# Reading the interface between a minibinder and CcmA

A lone tryptophan, carried on a helix, stands out among the arginines, leucines and loop backbone of this target site. The target is CcmA, the ATP-binding protein of a heme ABC transporter from Cellvibrionales, and the binder is a helical miniprotein of 69 residues.

Target sequence: MSTKRLATSKDKALQAEDLMFERNGCTIFSGVNFHLDEGELLLLQGINGCGKSTLLRILTSLMRPHQGFVSSYGVNIHTDRYKYLRNITFIGHQLALKSALSPLDNLCWAASSSKDRQYVFQAMDEMGLSAVSRLPCYRLSAGQLKRVALTRLFLSDAKLWLLDEPFAALDFSGVSIIEKLIERHLSQNGSVLMTSHQDLSLSNIRKIDMSIWCR

Starting binder sequence: GKKKRILELLEQIKGDPDVVAALKQYIAQNPELLSEDPEADLGDDDIYMLAQIVTRPKFARELLEAISQ

Folding the sequences together gives this model.
């Protein structure tokens, strides 16, 4: 051991060390090691079934790896989940929208006290949802529902975004809006870890291929 | 499993009675969260809702009001 690395760990939005996960007695991945810096976008790649979505869920602290640990700014994410969860925004494959409620209602009841209904509506307008903002979500297309879930990024105060296939079901205009939002987040020293099957027009993307850890 | 993860979360938030009450009521409406199946894990909907309940006391209070009706 030549030097301490404590300061490096405190610089990392995420640090994953020796993660292993099993499902049905079978190892899905093992030996997962990576970091995510402040202001960085990390693209998690790999074939379907290699555990990309599982890894994202582990990084929320609400699902545990079978081996290894994750830290955020030098603190294990399980030590103070309340603090960690306030610092992340997770958008998974399932969108967590109540189908009988409108997009505006879905977004407002989850909004913090500092973001009123007009602020939420303006965020929806940025996402091109003004015309459907008061229709029940079951009347919306898959792409519109995706845009509703992604409006949470406009409403987020979290420094760390964990995004599972955020571009799936979006047309070109939707992809462009989210890419610009990601660029703004990164420019403000926010961090993003995401999965995507699409080529991105963003620059300076670091990529990790989970295939090297798949079993 | 799910049950272990939920119990660990309850232990970390036990100092906030509104958040604890909201979590217990959410579990009551979603009993599968206490599944003993070792291969069952939290879905994305559950992860989102649990994070909102745990981190947002206003959301927890509003959820309690909605499910108390």
């Amino acid at each position: 051991m030549s030097t301490k690395r404590l300061a490096t760990s405190k610089d990392k939005a995420l640090q994953a060390e020796d993660l292993m996960f099993e499902r049905n007695g079978c190892t899905i991945f093992s030996g997962v090691n990576f970091h995510l810096d402040e202001g960085e976008l990390l693209l998690l790649q790999g074939i379907n079934g290699c555990g990309k979505s599982t890894l994202l869920r582990i990084l929320t602290s609400l699902m545990r790896p079978h081996q290894g640990f994750v830290s955020s700014y030098g603190v294990n994410i399980h030590t103070d989940r309340y603090k960690y969860l306030r610092n992340i925004t997770f958008i998974g494959h399932q969108l967590a929208l109540k189908s009988a409620l409108s997009p505006l209602d879905n977004l407002c009841w989850a909004a913090s006290s500092s973001k009123d209904r007009q602020y939420v509506f303006q965020a929806m307008d940025e996402m091109g949802l003004s015309a459907v903002s008061r229709l029940p979500c079951y009347r919306l297309s898959a792409g519109q529902l995706k845009r509703v879930a992604l409006t949470r990024l406009f409403l987020s105060d979290a420094k760390l975004w964990l995004l599972d296939e955020p571009f799936a079901a979006l047309d070109f205009s939707g992809v462009s809006i989210i890419e610009k939002l990601i660029e703004r987040h990164l420019s403000q020293n926010g961090s993003v870890l995401m999965t995507s099957h699409q080529d991105l027009s963003l620059s300076n993307i670091r990529k990790i291929d989970m295939s090297i850890w798949c079993r | 499993g799910k049950k272990k993860r939920i119990l660990e979360l309850l232990e970390q938030i036990k100092g906030d009675p509104d958040v604890v009450a909201a979590l217990k009521q959410y579990i009551a409406q979603n009993p599968e969260l206490l599944s003993e199946d070792p291969e069952a894990d939290l879905g994305d909907d559950d992860i989102y809702m649990l994070a909102q309940i745990v981190t947002r006391p206003k959301f927890a209070r509003e959820l309690l009001e909605a499910i108390s009706q």

All structures and binding changes here come from computation, not laboratory measurement. Each variant is built on the best design so far, the incumbent, and its mutations carry forward only if it takes that place.

## Helix 3 and the loop leading into it

The first variant changes binder Ile47 to Val and Leu50 to Ala, both in helix 3. Ile47 nestles against target Arg57, Thr60, Leu62 and Phe90, while Leu50 only grazes target Leu62. Our model suggests that the pair hinders recognition of the target. No reliable binding arrangement emerges. Both mutations remove nonpolar bulk, so looser packing is a plausible cause.

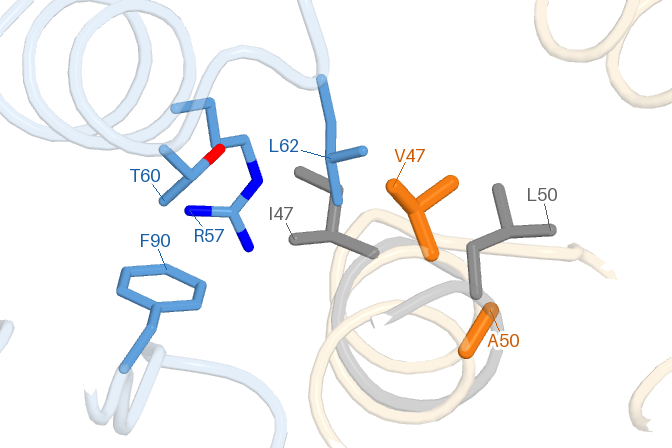
Ile47 to Val and Leu50 to Ala, with old side chains gray, new ones orange, and target Arg57, Thr60, Leu62 and Phe90 blue. Only one of the repeated predictions is pictured each time, with dashes for its possible hydrogen bonds; the description keeps to bonds found in a majority of the models.

Next come binder Glu39 to Trp, in the loop, and Val54 to Arg, in helix 3. Glu39 hydrogen-bonds to the backbone of target Asn24, and Val54 rests on target Leu85. Judged against the incumbent, the pair confers diminished predicted binding. The binder's placement is uncertain. A charge beside leucine may be costly, but either mutation could be responsible.

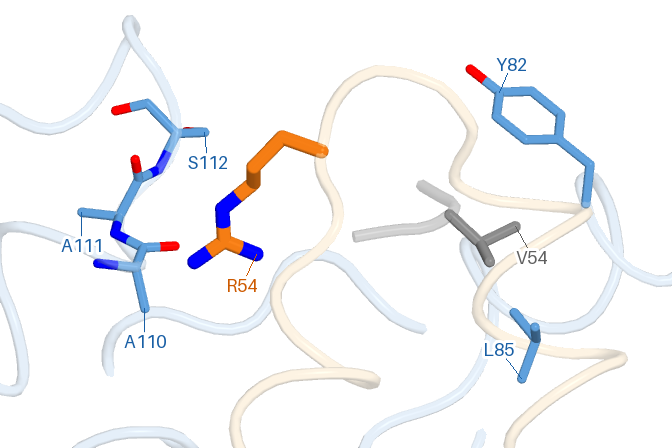
Val54 to Arg, laid onto the earlier design's pose, near target Tyr82, Leu85 and Ala110 through Ser112.

Binder Leu42 to Ile alters a loop residue that leans on target Leu62. Checked in silico, it looks like a downgrade, with no dependable pose to inspect. Isoleucine has the same size but branches closer to the backbone, which suggests that shape matters here.

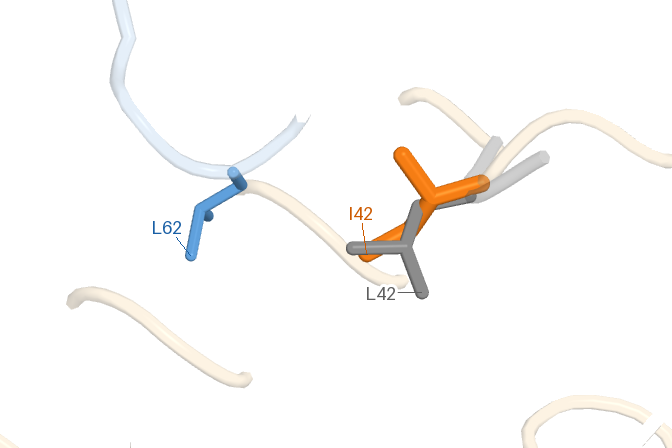
Leu42 to Ile beside target Leu62.

## Helices 1 and 3

Binder Arg5 to Leu, in helix 1, accompanies Leu50 to Gln. Arg5 lies against target Met63, and Leu50 brushes target Leu62. The binder with both is predicted to be a weaker hit than the incumbent. Its contacts are unresolved, although a polar amide may be a poor neighbor for the target's leucine.

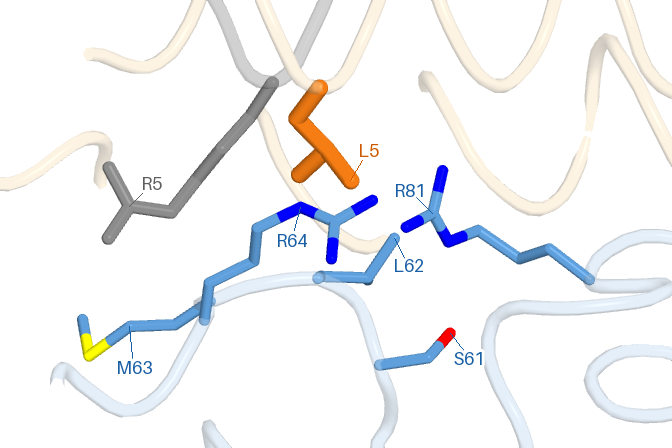
Arg5 to Leu near target Leu62, Met63, Arg64 and Arg81.

Another variant combines binder Glu8 to Ile with Asp45 to Gly. Glu8 forms salt bridges with target Arg64 and Arg81, and Asp45 hydrogen-bonds to the backbone of target Ala96. The model suggests that these mutations impair recognition. It finds no convincing pose. Neither replacement can supply those polar side-chain interactions, and glycine may also loosen helix 3.

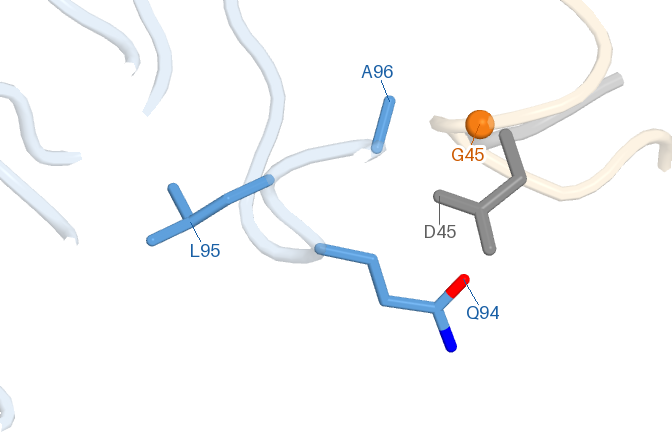
Asp45 to Gly beside target Gln94, Leu95 and Ala96.

Binder Asp44 to Ile comes with Ile47 to Leu. Asp44 forms a salt bridge with target Arg57 and hydrogen-bonds to the backbone of target His93 and Gln94; both binder residues touch target Phe90. Relative to the incumbent, predicted binding falls. The complex cannot be modelled with confidence. Losing the carboxylate's network is a reasonable explanation, though the altered branching at position 47 may contribute.

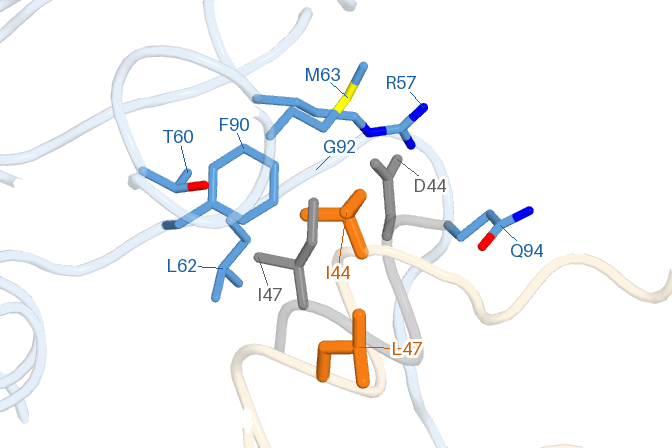
Asp44 to Ile and Ile47 to Leu among target Arg57, Thr60, Leu62, Phe90 and Gln94.

## Around the turn between helices 3 and 4

Binder Ala51 to Asn is paired with Phe59 to Ser. Ala51, in helix 3, scarcely reaches target Leu62 and Leu85, while Phe59, in helix 4, presses on target Trp109 and Ala110. In silico, this looks like a large upgrade, and the variant becomes the incumbent.

Asn51 hydrogen-bonds to the backbone of target Leu85, and Ser59 only skims the tryptophan. Elsewhere, binder Ile67 meets target Lys98, while binder Gln12 leaves target Arg81. The new bond may help, or the smaller serine may let helix 4 settle differently; the pair cannot separate these effects.

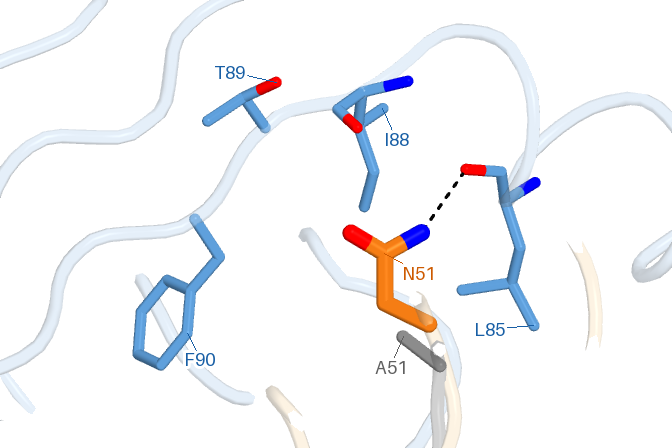
Ala51 to Asn with target Leu85, Ile88, Thr89 and Phe90.

Two binder loop mutations follow, Asp41 to Glu and Arg56 to Trp. Asp41 makes a salt bridge with target Arg23 and touches Met63. Arg56 lies along target Ala111 and Ser112 and hydrogen-bonds to the backbone of Leu155. Judged against the incumbent, the pair confers greatly improved predicted binding, and both mutations are kept.

Glu41 retains the methionine contact without the salt bridge, and Trp56 covers target Ala110 through Ser112. Binder Gln12 and Asp16 gain contacts with target Arg81 and Tyr82, respectively. A broad ring may suit a stretch of small side chains, although its contribution is not isolated.

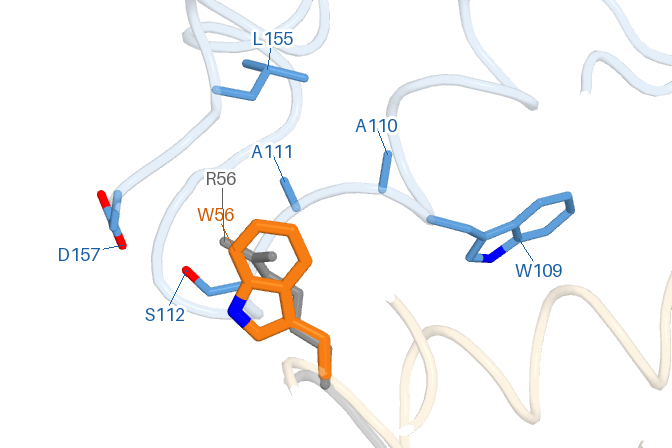
Arg56 to Trp near target Trp109 through Ser112, Leu155 and Asp157.

Now consider binder Val54 to Trp with Ser59 to Leu. Val54 fits against target Tyr82, Leu85 and Arg86, and its backbone hydrogen-bonds to that arginine. Ser59 now touches target Trp109 and bonds to the backbone of Ala111. Our model suggests that the pair severely hinders recognition. Both hydrogen bonds vanish, as do the links from binder Glu8 to target Arg81 and from binder Gln12 to target His78 and Thr79. The added bulk may shift the binder enough to disturb helix 1.

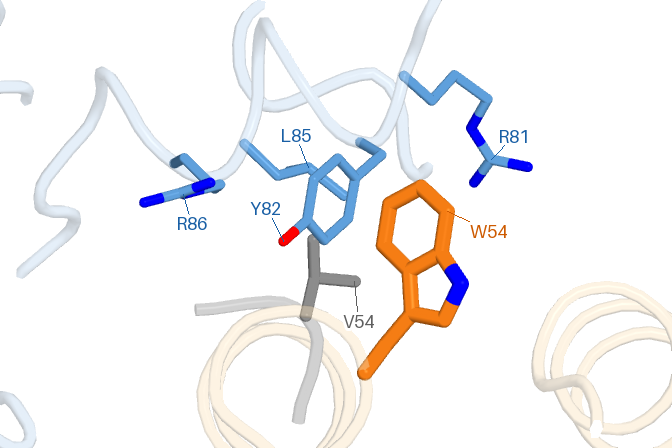
Val54 to Trp among target Arg81, Tyr82, Leu85 and Arg86.

## The acidic stretch and its neighbors

Binder Glu41 to Leu is combined with Ile47 to Val. Glu41 touches target Met63, and Ile47 still sits among target Arg57, Thr60, Leu62 and Phe90. This binder is predicted to be a far weaker hit than the incumbent, and it has no trustworthy pose. Valine at 47 has now appeared in two losing variants, hinting that it underfills the site, though neither tests it alone.

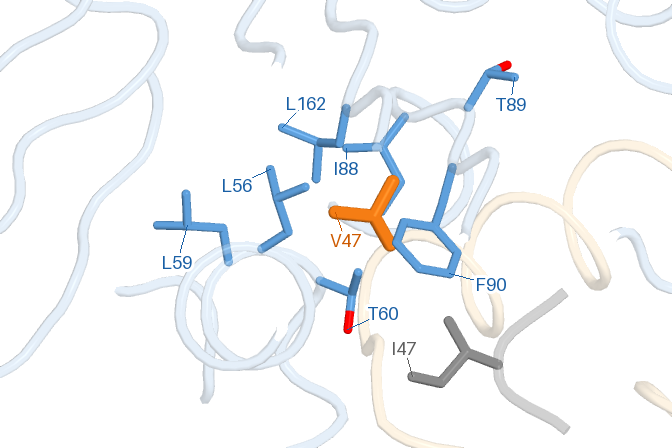
Ile47 to Val, laid onto the earlier design's pose, near target Leu56, Thr60, Ile88 and Phe90.

Binder Glu39 to Asp and Leu63 to Ala both shorten side chains. Glu39 by now hardly reaches target Asn24, while Leu63, in helix 4, rests on target Trp109. Checked computationally, the pair looks like a wash, so the incumbent stays. Asp39 has no lasting contact, and Ala63 still meets the tryptophan, so little of value seems to be lost.

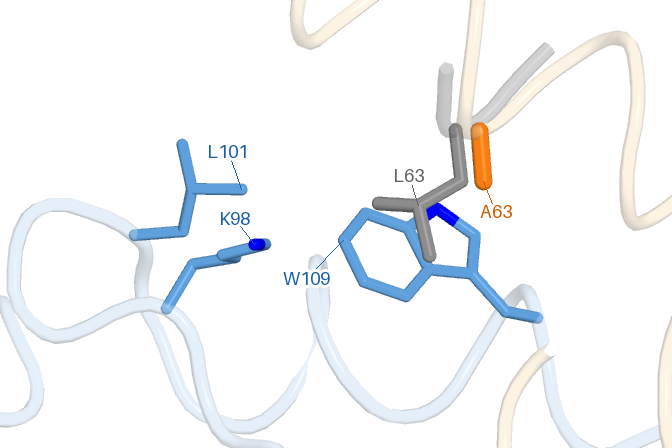
Leu63 to Ala with target Lys98, Leu101 and Trp109.

Binder Asp44 to Met and Asp45 to His replace adjacent acids. Asp44 engages target Arg57 and the backbone of His93 and Gln94, though it lies near the like charge of target Asp164. Asp45 bonds to the backbone of target Ala96. Against the incumbent, the pair confers diminished binding in the model. Both new side chains still touch the target, but the salt bridge and hydrogen bonds are gone. Packing alone apparently does not replace them.

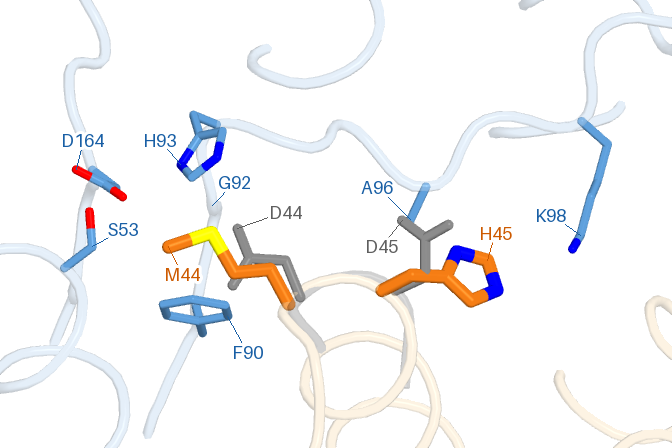
Asp44 to Met and Asp45 to His near target Ser53, Phe90, His93, Ala96 and Asp164.

Binder Glu41 to Tyr and Val54 to Phe introduce aromatic rings. Glu41 contacts target Met63, and Val54 contacts target Tyr82, Leu85 and Arg86. The model suggests that recognition suffers greatly. Tyr41 touches target Arg23 and Met63, but position 54 loses Arg86, including the hydrogen bond. Binder Glu8, Gln12 and Asp16 also lose polar links to target Arg81, Thr79 and Tyr82, respectively. The resemblance to the Trp54 variant suggests limited room at this position.

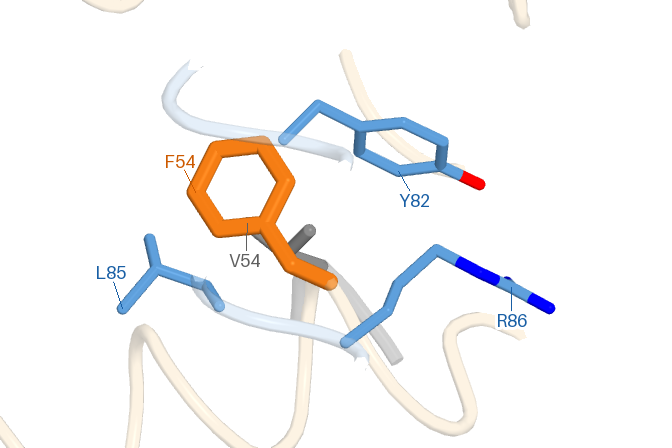
Val54 to Phe beside target Tyr82, Leu85 and Arg86.

## The binder's aromatic residues

Binder Trp56 to Phe shrinks the ring lying over target Ala110, Ala111 and Ser112. Predicted binding is essentially unchanged from the incumbent, and tryptophan stays. Phenylalanine covers the same residues, so the larger ring system and its nitrogen appear unnecessary.

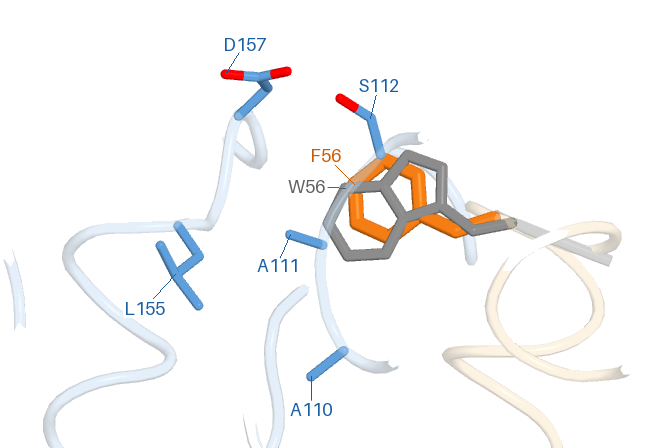
Trp56 to Phe with target Ala110, Ala111, Ser112, Leu155 and Asp157.

In helix 3, binder Tyr48 to Phe joins Asn51 to Phe. Tyr48 lies against target Ala96 and Arg152 and hydrogen-bonds to the latter, while Asn51 bonds to the backbone of target Leu85. In silico, this looks like a steep downgrade. Both hydrogen bonds disappear, although Phe48 adds target Ala110 and Phe51 reaches target Thr60, Leu85, Ile88 and Phe90. Binder Arg5, Asp16 and Asp45 lose packing contacts, so a ring at 51 may gain local contact at the expense of overall fit.

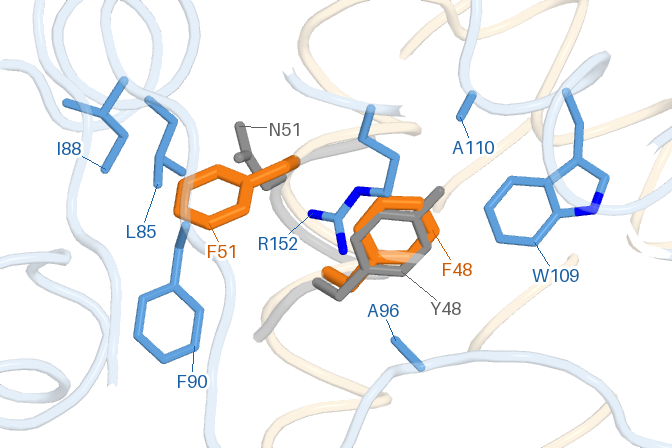
Asn51 to Phe and Tyr48 to Phe among target Leu85, Phe90, Ala96, Ala110 and Arg152.

Binder Tyr48 to Phe appears again, now with Ile47 to Lys. The tyrosine faces target Ala96 and Arg152, and the isoleucine faces target Arg57, Thr60, Leu62 and Phe90. The resulting binder is a much weaker predicted hit than the incumbent. It docks differently, with Lys47 on target Ser113 and Phe48 on target Tyr82, Leu85 and Arg86. A positive charge probably fits poorly in a largely nonpolar site bordered by arginine.

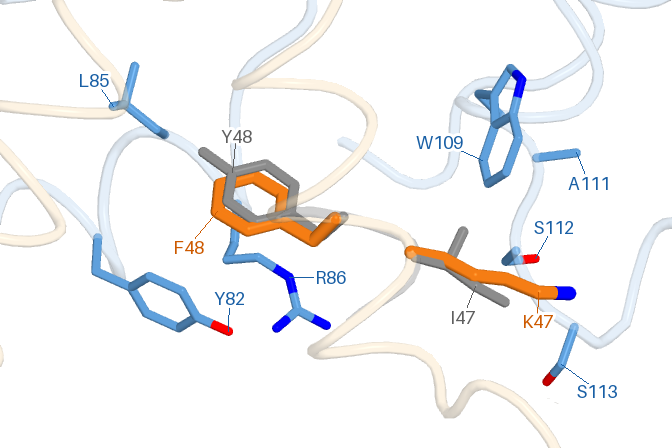
Tyr48 to Phe and Ile47 to Lys, with the old binder laid onto the new pose, near target Tyr82, Leu85, Arg86 and Ser113.

## Beside the target's arginines

Binder Arg5 to Ile changes a helix 1 residue that now touches target Leu62 and Arg64, with its charge close to target Arg64 and Arg81. Our model suggests that this enhances recognition, and the variant becomes the incumbent. Ile5 keeps the packing, and binder Glu41 gains a salt bridge with target Arg23. However, binder Lys4 approaches the like charge of target Arg64, and binder Gln12 loses its bond to target Thr79.

Relief of repulsion at position 5 is the likely benefit. Leucine removes the same charge, so the earlier Leu5 variant's loss may reflect its accompanying Gln50, its different shape or the different background.

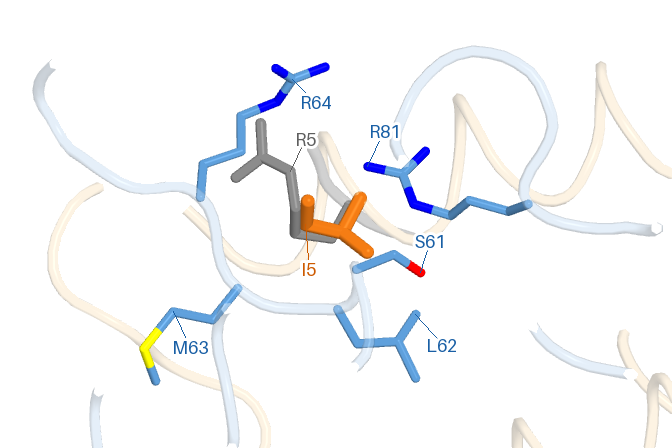
Arg5 to Ile near target Leu62, Met63, Arg64 and Arg81.

Binder Tyr48 to Phe is then tested alone. In this incumbent, the tyrosine rests on target Ala96 and Arg152 without a hydrogen bond. The binder with phenylalanine is predicted to be a comparable hit, so tyrosine remains. The ring keeps the same contacts, suggesting that the hydroxyl is dispensable and that the earlier paired losses owe more to Phe51 and Lys47.

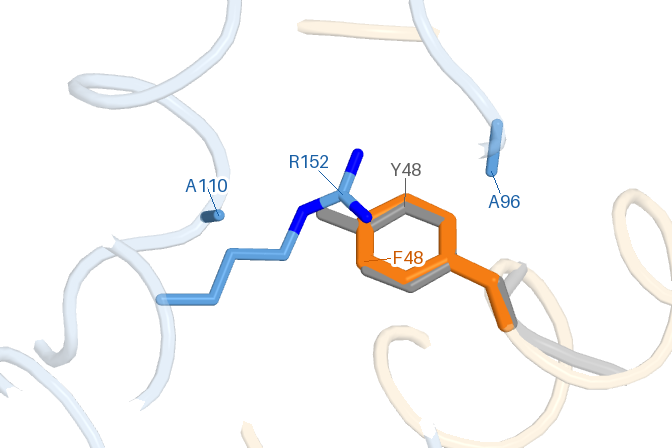
Tyr48 to Phe with target Ala96, Ala110 and Arg152.

## The whole interface

The best design carries Arg5 to Ile, Asp41 to Glu, Ala51 to Asn, Arg56 to Trp and Phe59 to Ser. Its interface is confidently modelled, and its predicted binding is far better than that of the start.

Final binder sequence: GKKKIILELLEQIKGDPDVVAALKQYIAQNPELLSEDPEAELGDDDIYMLNQIVTWPKSARELLEAISQ

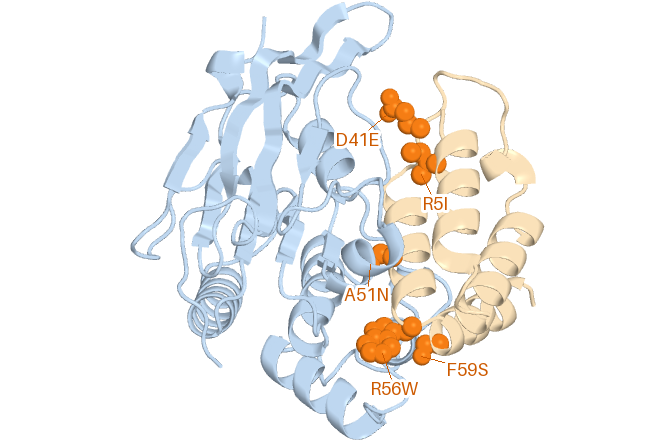
The final complex, with the target pale blue, the binder pale orange and side chains that differ from the start as orange spheres.

The predictions favor closely fitted aliphatic side chains around target Leu62 and Phe90: leucine at binder position 42, isoleucine at 47 and, more tentatively, leucine at 50. They favor acids at binder 44 and 45 for target Arg57 and the backbone from His93 to Ala96. Near target Arg64 and Arg81, they favor glutamate at binder 8 and uncharged isoleucine at 5.

Aromatic rings suit binder 48, against target Ala96 and Arg152, and binder 56, over target Ala111 and Ser112, with phenylalanine serving about as well at either. Compact residues are preferred at binder 51, 54 and 59, namely asparagine, valine and serine, although Asn51's hydrogen bond is not evident in the final model. Helix 4 covers target Trp109 without apparently needing large side chains.

The predictions disfavor bulk at binder 51 and 54, a shorter or charged residue at 47, isoleucine at 42 and removal of the helix 3 acids. Apart from the single mutations at 5, 42, 48 and 56, these preferences rest on paired changes and are correspondingly less certain.